Designing a minibinder for a YbjN domain

The surface this binder covers belongs to a YbjN domain-containing protein from Caulobacterales. It spans helices, strands and loops, with aromatic side chains set among many acidic ones.

Target sequence: MPMTDLTPDQEAALLAALTDTCRAAGYVVEAIDRGLEVSGEDQDEGAFYLLPDHGWLQIRCLVLDHDDLDAARDLTALFETMARAQFRLIGCRFAFDPGTGLWLVEDLYPGFDPASVPTIMEQMAFIWSSLEDLFDAALEGTVPGDDAFDAAFDLEAGGAPN

Starting binder, 81 residues: MTRAEELYREFRRENPDLPLDPQEEALAFYRYLKKELGLSFLETAFIRAAAREGLEAGDEEEYLAGVQRAIERIERRRARR

Backbone model:
């Protein structure tokens, strides 16, 4: 069920706009088979992936890689933590792929503004930074209590009083 | 003086020919922080998000406060590991 099919010219224009705006924000942008890889300079580990599909844009970043998951004491704590964090999240979601790891994903509806993408990518990094301690505990087999989730999401919101 | 303020002063001293445009200067500062603190890609993106409001407002105090909050979060996490 394609919602919107872009012409080749329209798709090329979208990719060019995404490339221009991410490069203007200081990122390295490389074309890949299904979209764009957005990374830092100096051979950084990590990237955002910008994957257009039928006019949508999917933004992905890997937050726990294969090695992190292999070190996990028990995946049950990890998946419970993921589900409880997901219940509180607005705008993005977790996606688990056993071959690569745990991802944060955001889907932008067709007609999105390409100029907003660098801000959205950075907000996804902010969200993950706010949740890292919860996931560190989960990887060691401990599910945090509700107060820890509430505190993490107060920090992530940034708009809470003080 | 906060850690962010100390790093910013050192950055300015080591880079006397910085761009006049605040956005371009900020990109140079984030590259400096990445090198000095050994930041990962996501950690650098996090600092940029934390500093954005101050930078867009042209408010140096708020900009550096955002950088400081992000640095404190990163260093606190690293101390636990």
């Amino acid at each position: 069920m394609p919602m919107t099919d872009l012409t080749p010219d329209q798709e090329a224009a979208l990719l060019a706009a995404l490339t221009d705006t991410c490069r203007a924000a200081g990122y390295v942008v490389e074309a890949i088979d299904r979209g764009l890889e957005v990374s830092g300079e100096d051979q950084d580990e990590g990237a955002f992936y910008l994957l257009p599909d039928h006019g949508w844009l999917q933004i992905r970043c890997l937050v726990l890689d294969h090695d992190d998951l292999d070190a996990a004491r028990d995946l049950t704590a990890l998946f419970e933590t993921m589900a409880r964090a997901q219940f509180r999240l607005i705008g993005c979601r977790f996606a688990f792929d056993p071959g690569t790891g745990l991802w944060l994903v955001e889907d932008l509806y067709p007609g999105f503004d390409p100029a907003s993408v660098p801000t959205i990518m950075e907000q996804m990094a902010f969200i993950w930074s706010s949740l890292e301690d919860l996931f560190d505990a989960a990887l060691e087999g401990t599910v945090p209590g509700d107060d820890a989730f509430d505190a993490a999401f107060d920090l992530e919101a940034g708009g809470a009083p003080n | 003086m906060t850690r962010a303020e100390e790093l910013y002063r050192e950055f300015r001293r080591e880079n006397p020919d910085l761009p006049l445009d605040p956005q371009e200067e900020a990109l140079a500062f984030y590259r400096y922080l990445k090198k000095e603190l050994g930041l990962s890609f996501l950690e650098t993106a996090f600092i940029r998000a934390a500093a954005r409001e101050g930078l867009e407002a042209g408010d140096e105090e708020e900009y550096l406060a955002g950088v400081q909050r992000a640095i404190e979060r990163i260093e606190r996490r690293r101390a636990r590991r």

All structures and binding outcomes here come from computation, and none from experiment. Each mutant is compared with the parent sequence, the best design so far. Replacements are always in the binder, and target residues are identified as such.

(1) Q: Is T44L predicted to be tolerated without loss of affinity? A: No, predicted affinity drops. T44, in helix 3, has no steady contact with the target, yet with leucine the binder cannot be placed reliably. The contacts do not explain this loss.

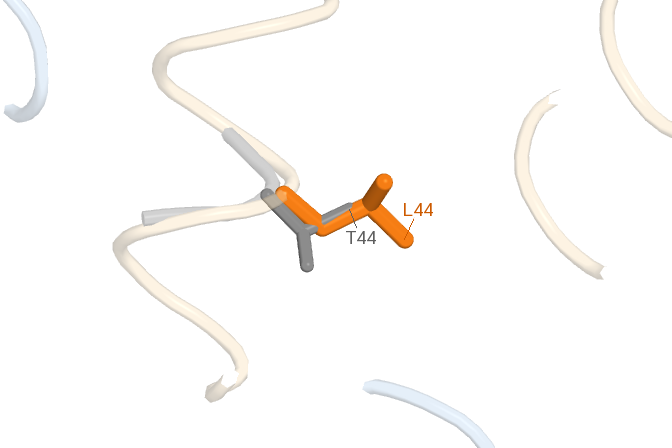
T44L, with the old side chain gray and the new one orange; target residues, blue in close-ups, are too distant to appear here. Dashes in these pictures mark polar contacts in a single prediction; the description keeps to bonds found in a majority of the models.

(2) Q: F41H would impair recognition of the target. True? A: True, predicted recognition is severely impaired. F41, in helix 3, nestles against target Y27, F48 and neighbouring strand and loop residues. Histidine leaves no convincing bound arrangement, suggesting that a smaller, more polar ring suits this patch poorly.

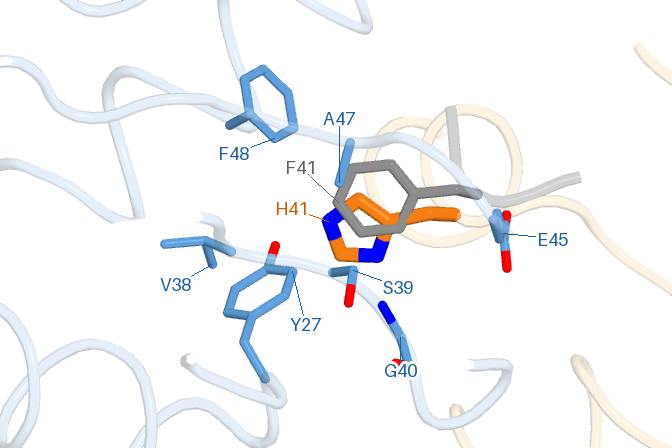
F41H beside target Y27, S39, G40, A47 and F48.

(3) Q: Evaluate R80K: better binder, worse binder, or equivalent? A: A better binder, by prediction. At this helix 4 position, arginine and lysine each form a salt bridge with target D133, so the contacts offer no clear reason for the gain. R80K joins the parent sequence.

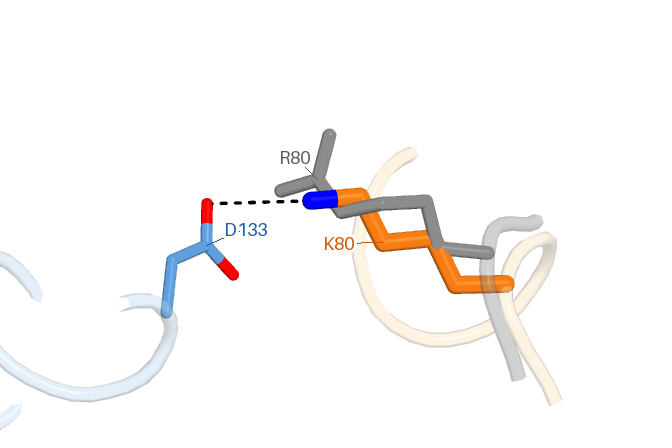
R80K beside target D133.

(4) Q: Would R73K hurt how this binder sticks to the target? A: No, it is expected to have no real effect. R73, in helix 4, only grazes target S129, S130 and L155. Lysine forms a salt bridge with target D133, perhaps adding little because binder K80 already pairs with that charge. The parent sequence stays.

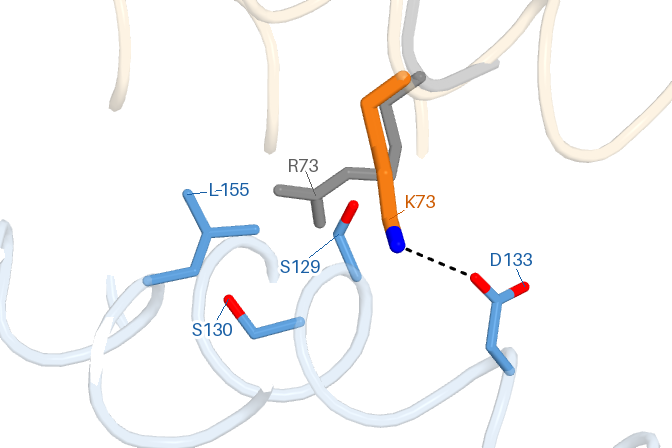
R73K near target S129, S130, D133 and L155.

(5) Q: What's the verdict on R77T? A: Unfavourable, with much weaker predicted binding. R77, in helix 4, forms salt bridges with target E132 and D136. Threonine still touches target E132 and hydrogen-bonds to target D133, but carries no charge. Elsewhere, binder R73 gains a hydrogen bond to the backbone of target S130, while binder A49 loses target F126. The lost salt bridges plausibly outweigh the gains in this setting, and the mutant is dropped.

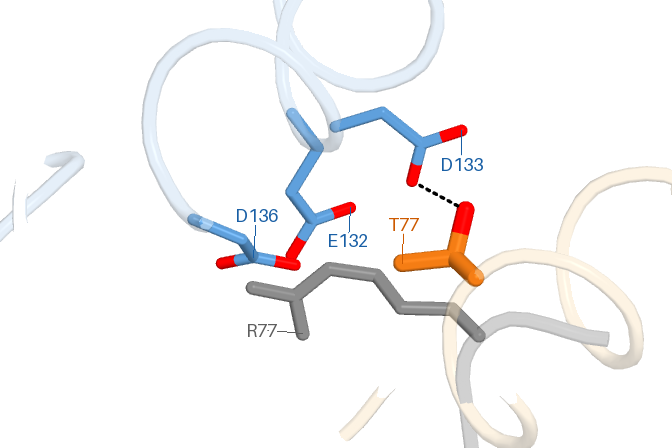
R77T near target E132, D133 and D136.

(6) Q: Is A50L+R73K+R77T tolerated without loss of predicted affinity? A: Yes, and computed affinity even improves. In helix 3, L50 keeps alanine's contact with target F126 and also reaches target G159, although binder A49 loses its own contact with that ring. K73 replaces arginine's glancing contacts with a salt bridge to target D133, a hydrogen bond to the backbone of target S129 and packing against target L155. T77 again trades its salt bridges for a hydrogen bond.

Alone, R73K is neutral and R77T harmful, so the larger hydrophobe at 50 is a tempting explanation. But A50L is not tested alone, and the replacements may cooperate. All three enter the parent sequence.

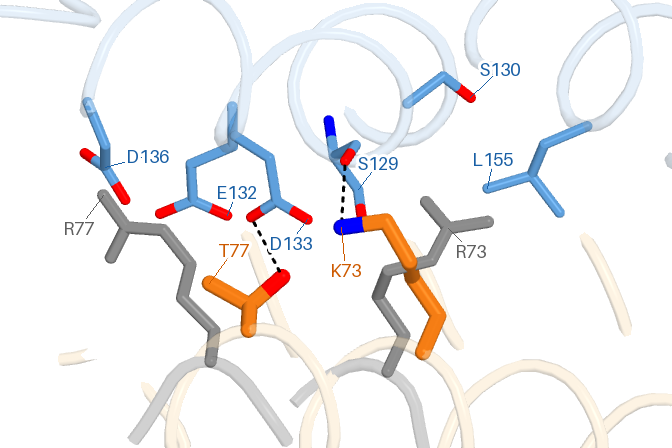
R77T and R73K among target S129, E132, D133, D136 and L155.

(7) Q: S40N+L42V+R52M would impair recognition. True? A: True, modelled recognition suffers badly. In the parent sequence, loop residue S40 brushes target E45, while in helix 3 L42 rests on target F48, and R52 touches target T119 and pairs with target E122. The mutant has no reliable docking position. A shorter hydrophobe and a missing charge could both contribute.

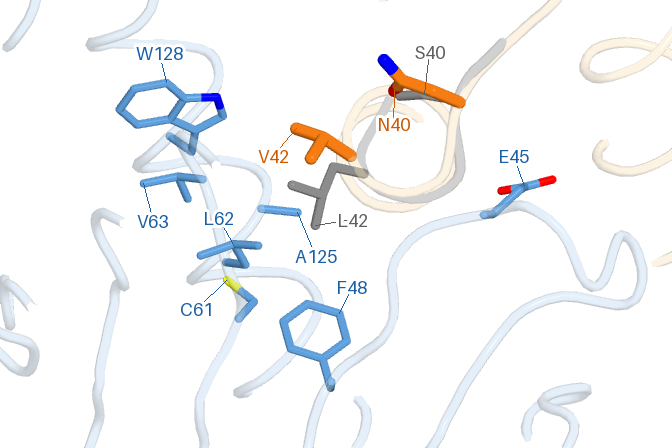
L42V and S40N, overlaid on the parent sequence's pose, near target E45, F48, L62, A125 and W128.

(8) Q: Is R52L+R69Q+K80R a better binder, a worse one, or equivalent? A: A far worse one in the prediction. L52 gives up the salt bridge to target E122 and scarcely reaches target T119. Position 69, in helix 4, goes from no steady contact to skimming target L155 and G159. R80 still pairs with target D133 but undoes an earlier gain, and binder T77 loses its packing against target E132. The lost charge at 52 is one suspect among several.

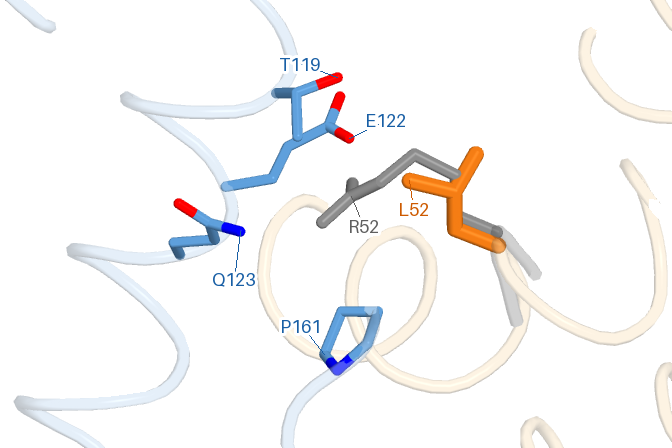
R52L near target T119, E122, Q123 and P161.

(9) Q: Would L39I+F41Q+E53K hurt the binder's grip? A: Yes, it's predicted to hurt a great deal. Q41 keeps the backbone hydrogen bond to target E45 but loses target Y27, G46 and F48. Faint contacts also vanish between loop position 39 and target E45, and between helix 3 position 53 and target P161. Lost aromatic packing is a likely contributor.

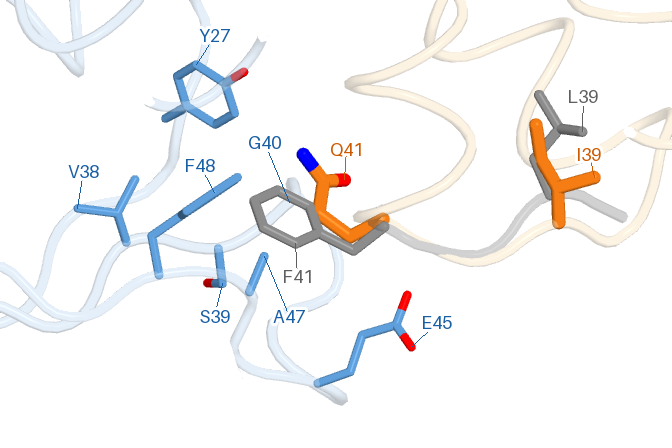
F41Q and L39I near target Y27, S39, G40, E45 and F48.

(10) Q: What's the verdict on F41L+R52K+K80R? A: Unfavourable, with weaker binding expected. L41 still reaches target Y27 and F48, as a hydrophobic side chain might, but loses target G40 and E45. K52 hydrogen-bonds to target T119 and R80 touches target D133, yet neither position keeps its salt bridge. A new contact between binder L42 and target A125 apparently cannot compensate.

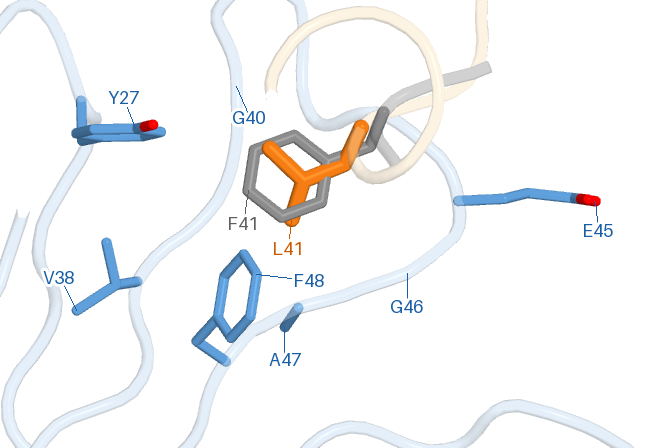
F41L beside target Y27, G40, E45, A47 and F48.

(11) Q: Is L50G tolerated with predicted affinity intact? A: No, computed affinity falls sharply. L50 lies against target F126 and G159, and with glycine no dependable complex emerges. Glycine removes that packing and may also loosen helix 3, since it makes the backbone more flexible.

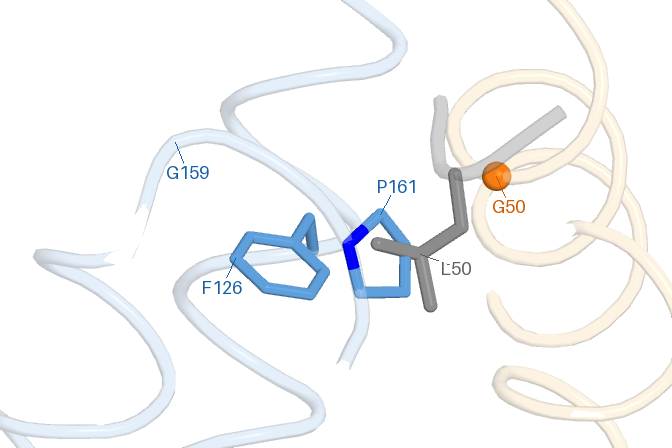
L50G near target F126, G159 and P161.

(12) Q: K34R+F41N would impair recognition. True? A: True, recognition is predicted to weaken. K34, in helix 2, forms salt bridges with target D42 and E45, whereas arginine merely skirts that loop. N41 swaps the ring's broad packing for hydrogen bonds to the backbone of target G40 and G46, and binder A45 picks up target F48. These gains seem too small to cover the losses.

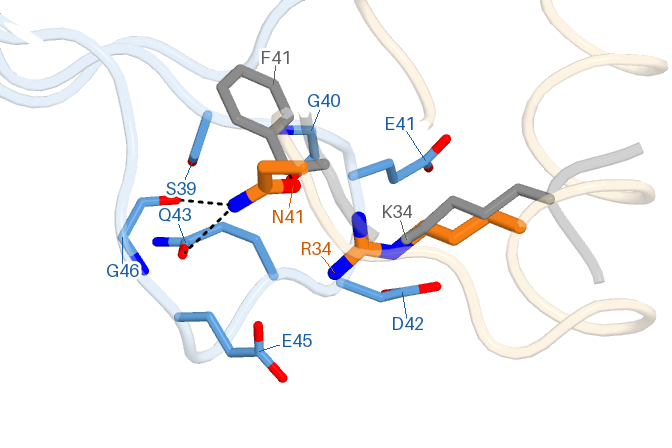
F41N and K34R near target G40, E41, D42, E45 and G46.

(13) Q: Evaluate R31K+E53L+R69E: better, worse, or equivalent? A: A worse binder, as modelled. In helix 2, K31 preserves the salt bridge to target E41. Position 53 shifts its faint contact from target P161 to N162, and position 69 has no steady partner before or after. The contacts explain little, though removing positive charge at 69 might matter near an acidic target.

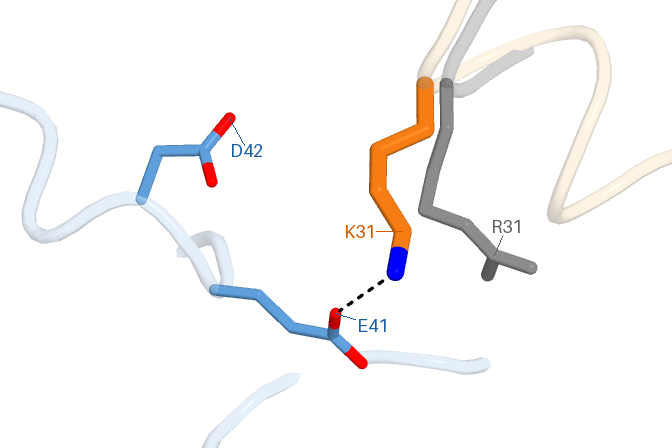
R31K beside target E41 and D42.

(14) Q: Would F41D+R69M+R81M hurt how the binder sticks? A: Yes, it's expected to hurt severely, and the binder finds no trustworthy placement. Aspartate puts a negative charge where F41 meets aromatic rings and an acidic loop. At the binder's tail, methionine cannot reproduce R81's salt bridges to target E132 and D136. R69 has no steady contact to lose, so the other replacements are likelier causes.

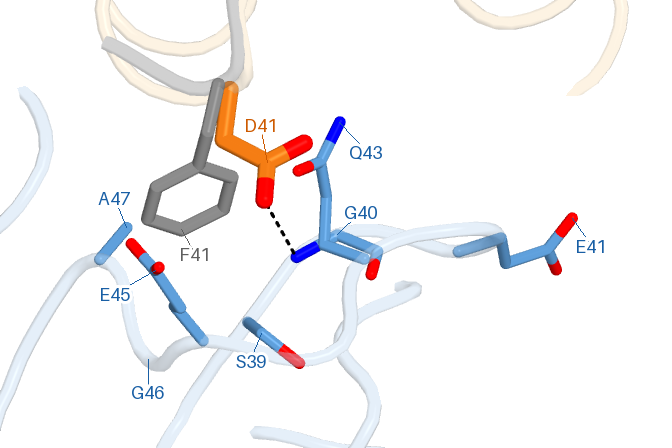
F41D near target S39, G40, E41, E45 and G46.

(15) Q: What's the verdict on T44V+A49F? A: Favourable: predicted binding improves. In helix 3, A49 touches only target E122, while phenylalanine also spreads across target T119, Q123, F126 and P161. Position 44 still has no steady contact. The ring may fill unused space, although this mutant cannot separate its effect from valine's. Both replacements are kept.

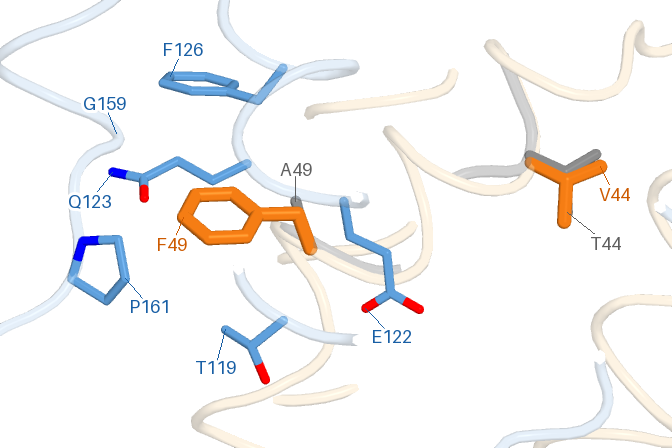
A49F and T44V with target T119, E122, Q123, F126 and P161.

The best design carries T44V+A49F+A50L+R73K+R77T+R80K. Its interface is modelled with confidence, and it is predicted to bind far better than the start.

Final sequence: MTRAEELYREFRRENPDLPLDPQEEALAFYRYLKKELGLSFLEVAFIRFLAREGLEAGDEEEYLAGVQRAIEKIERTRAKR

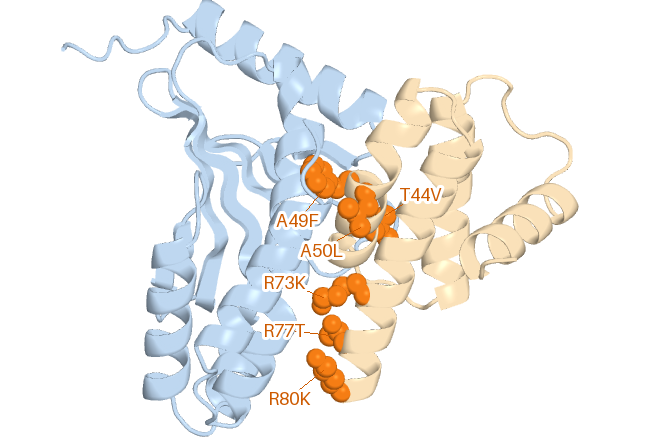
The final complex, with the target pale blue, the binder pale orange and side chains that differ from the start as orange spheres.

The predictions favour a hydrophobic face on binder helix 3: F41 against target Y27 and F48, L42 beside it, and F46, F49 and L50 around target F126. Every mutant replacing F41 fares worse, although only histidine is tested alone.

Around that face, they favour positive side chains. Binder R31 and K34 meet the target's acidic loop, R48 and R52 meet target E122 and T119, and K73, K80 and R81 cover the target patch of E132, D133 and D136. Lysine is preferred at 80, while threonine at 77 succeeds only alongside L50 and K73. The predictions argue against smaller or polar residues at 41, leucine at 44 and glycine at 50, and, on the weaker evidence of combined replacements, against giving up R52.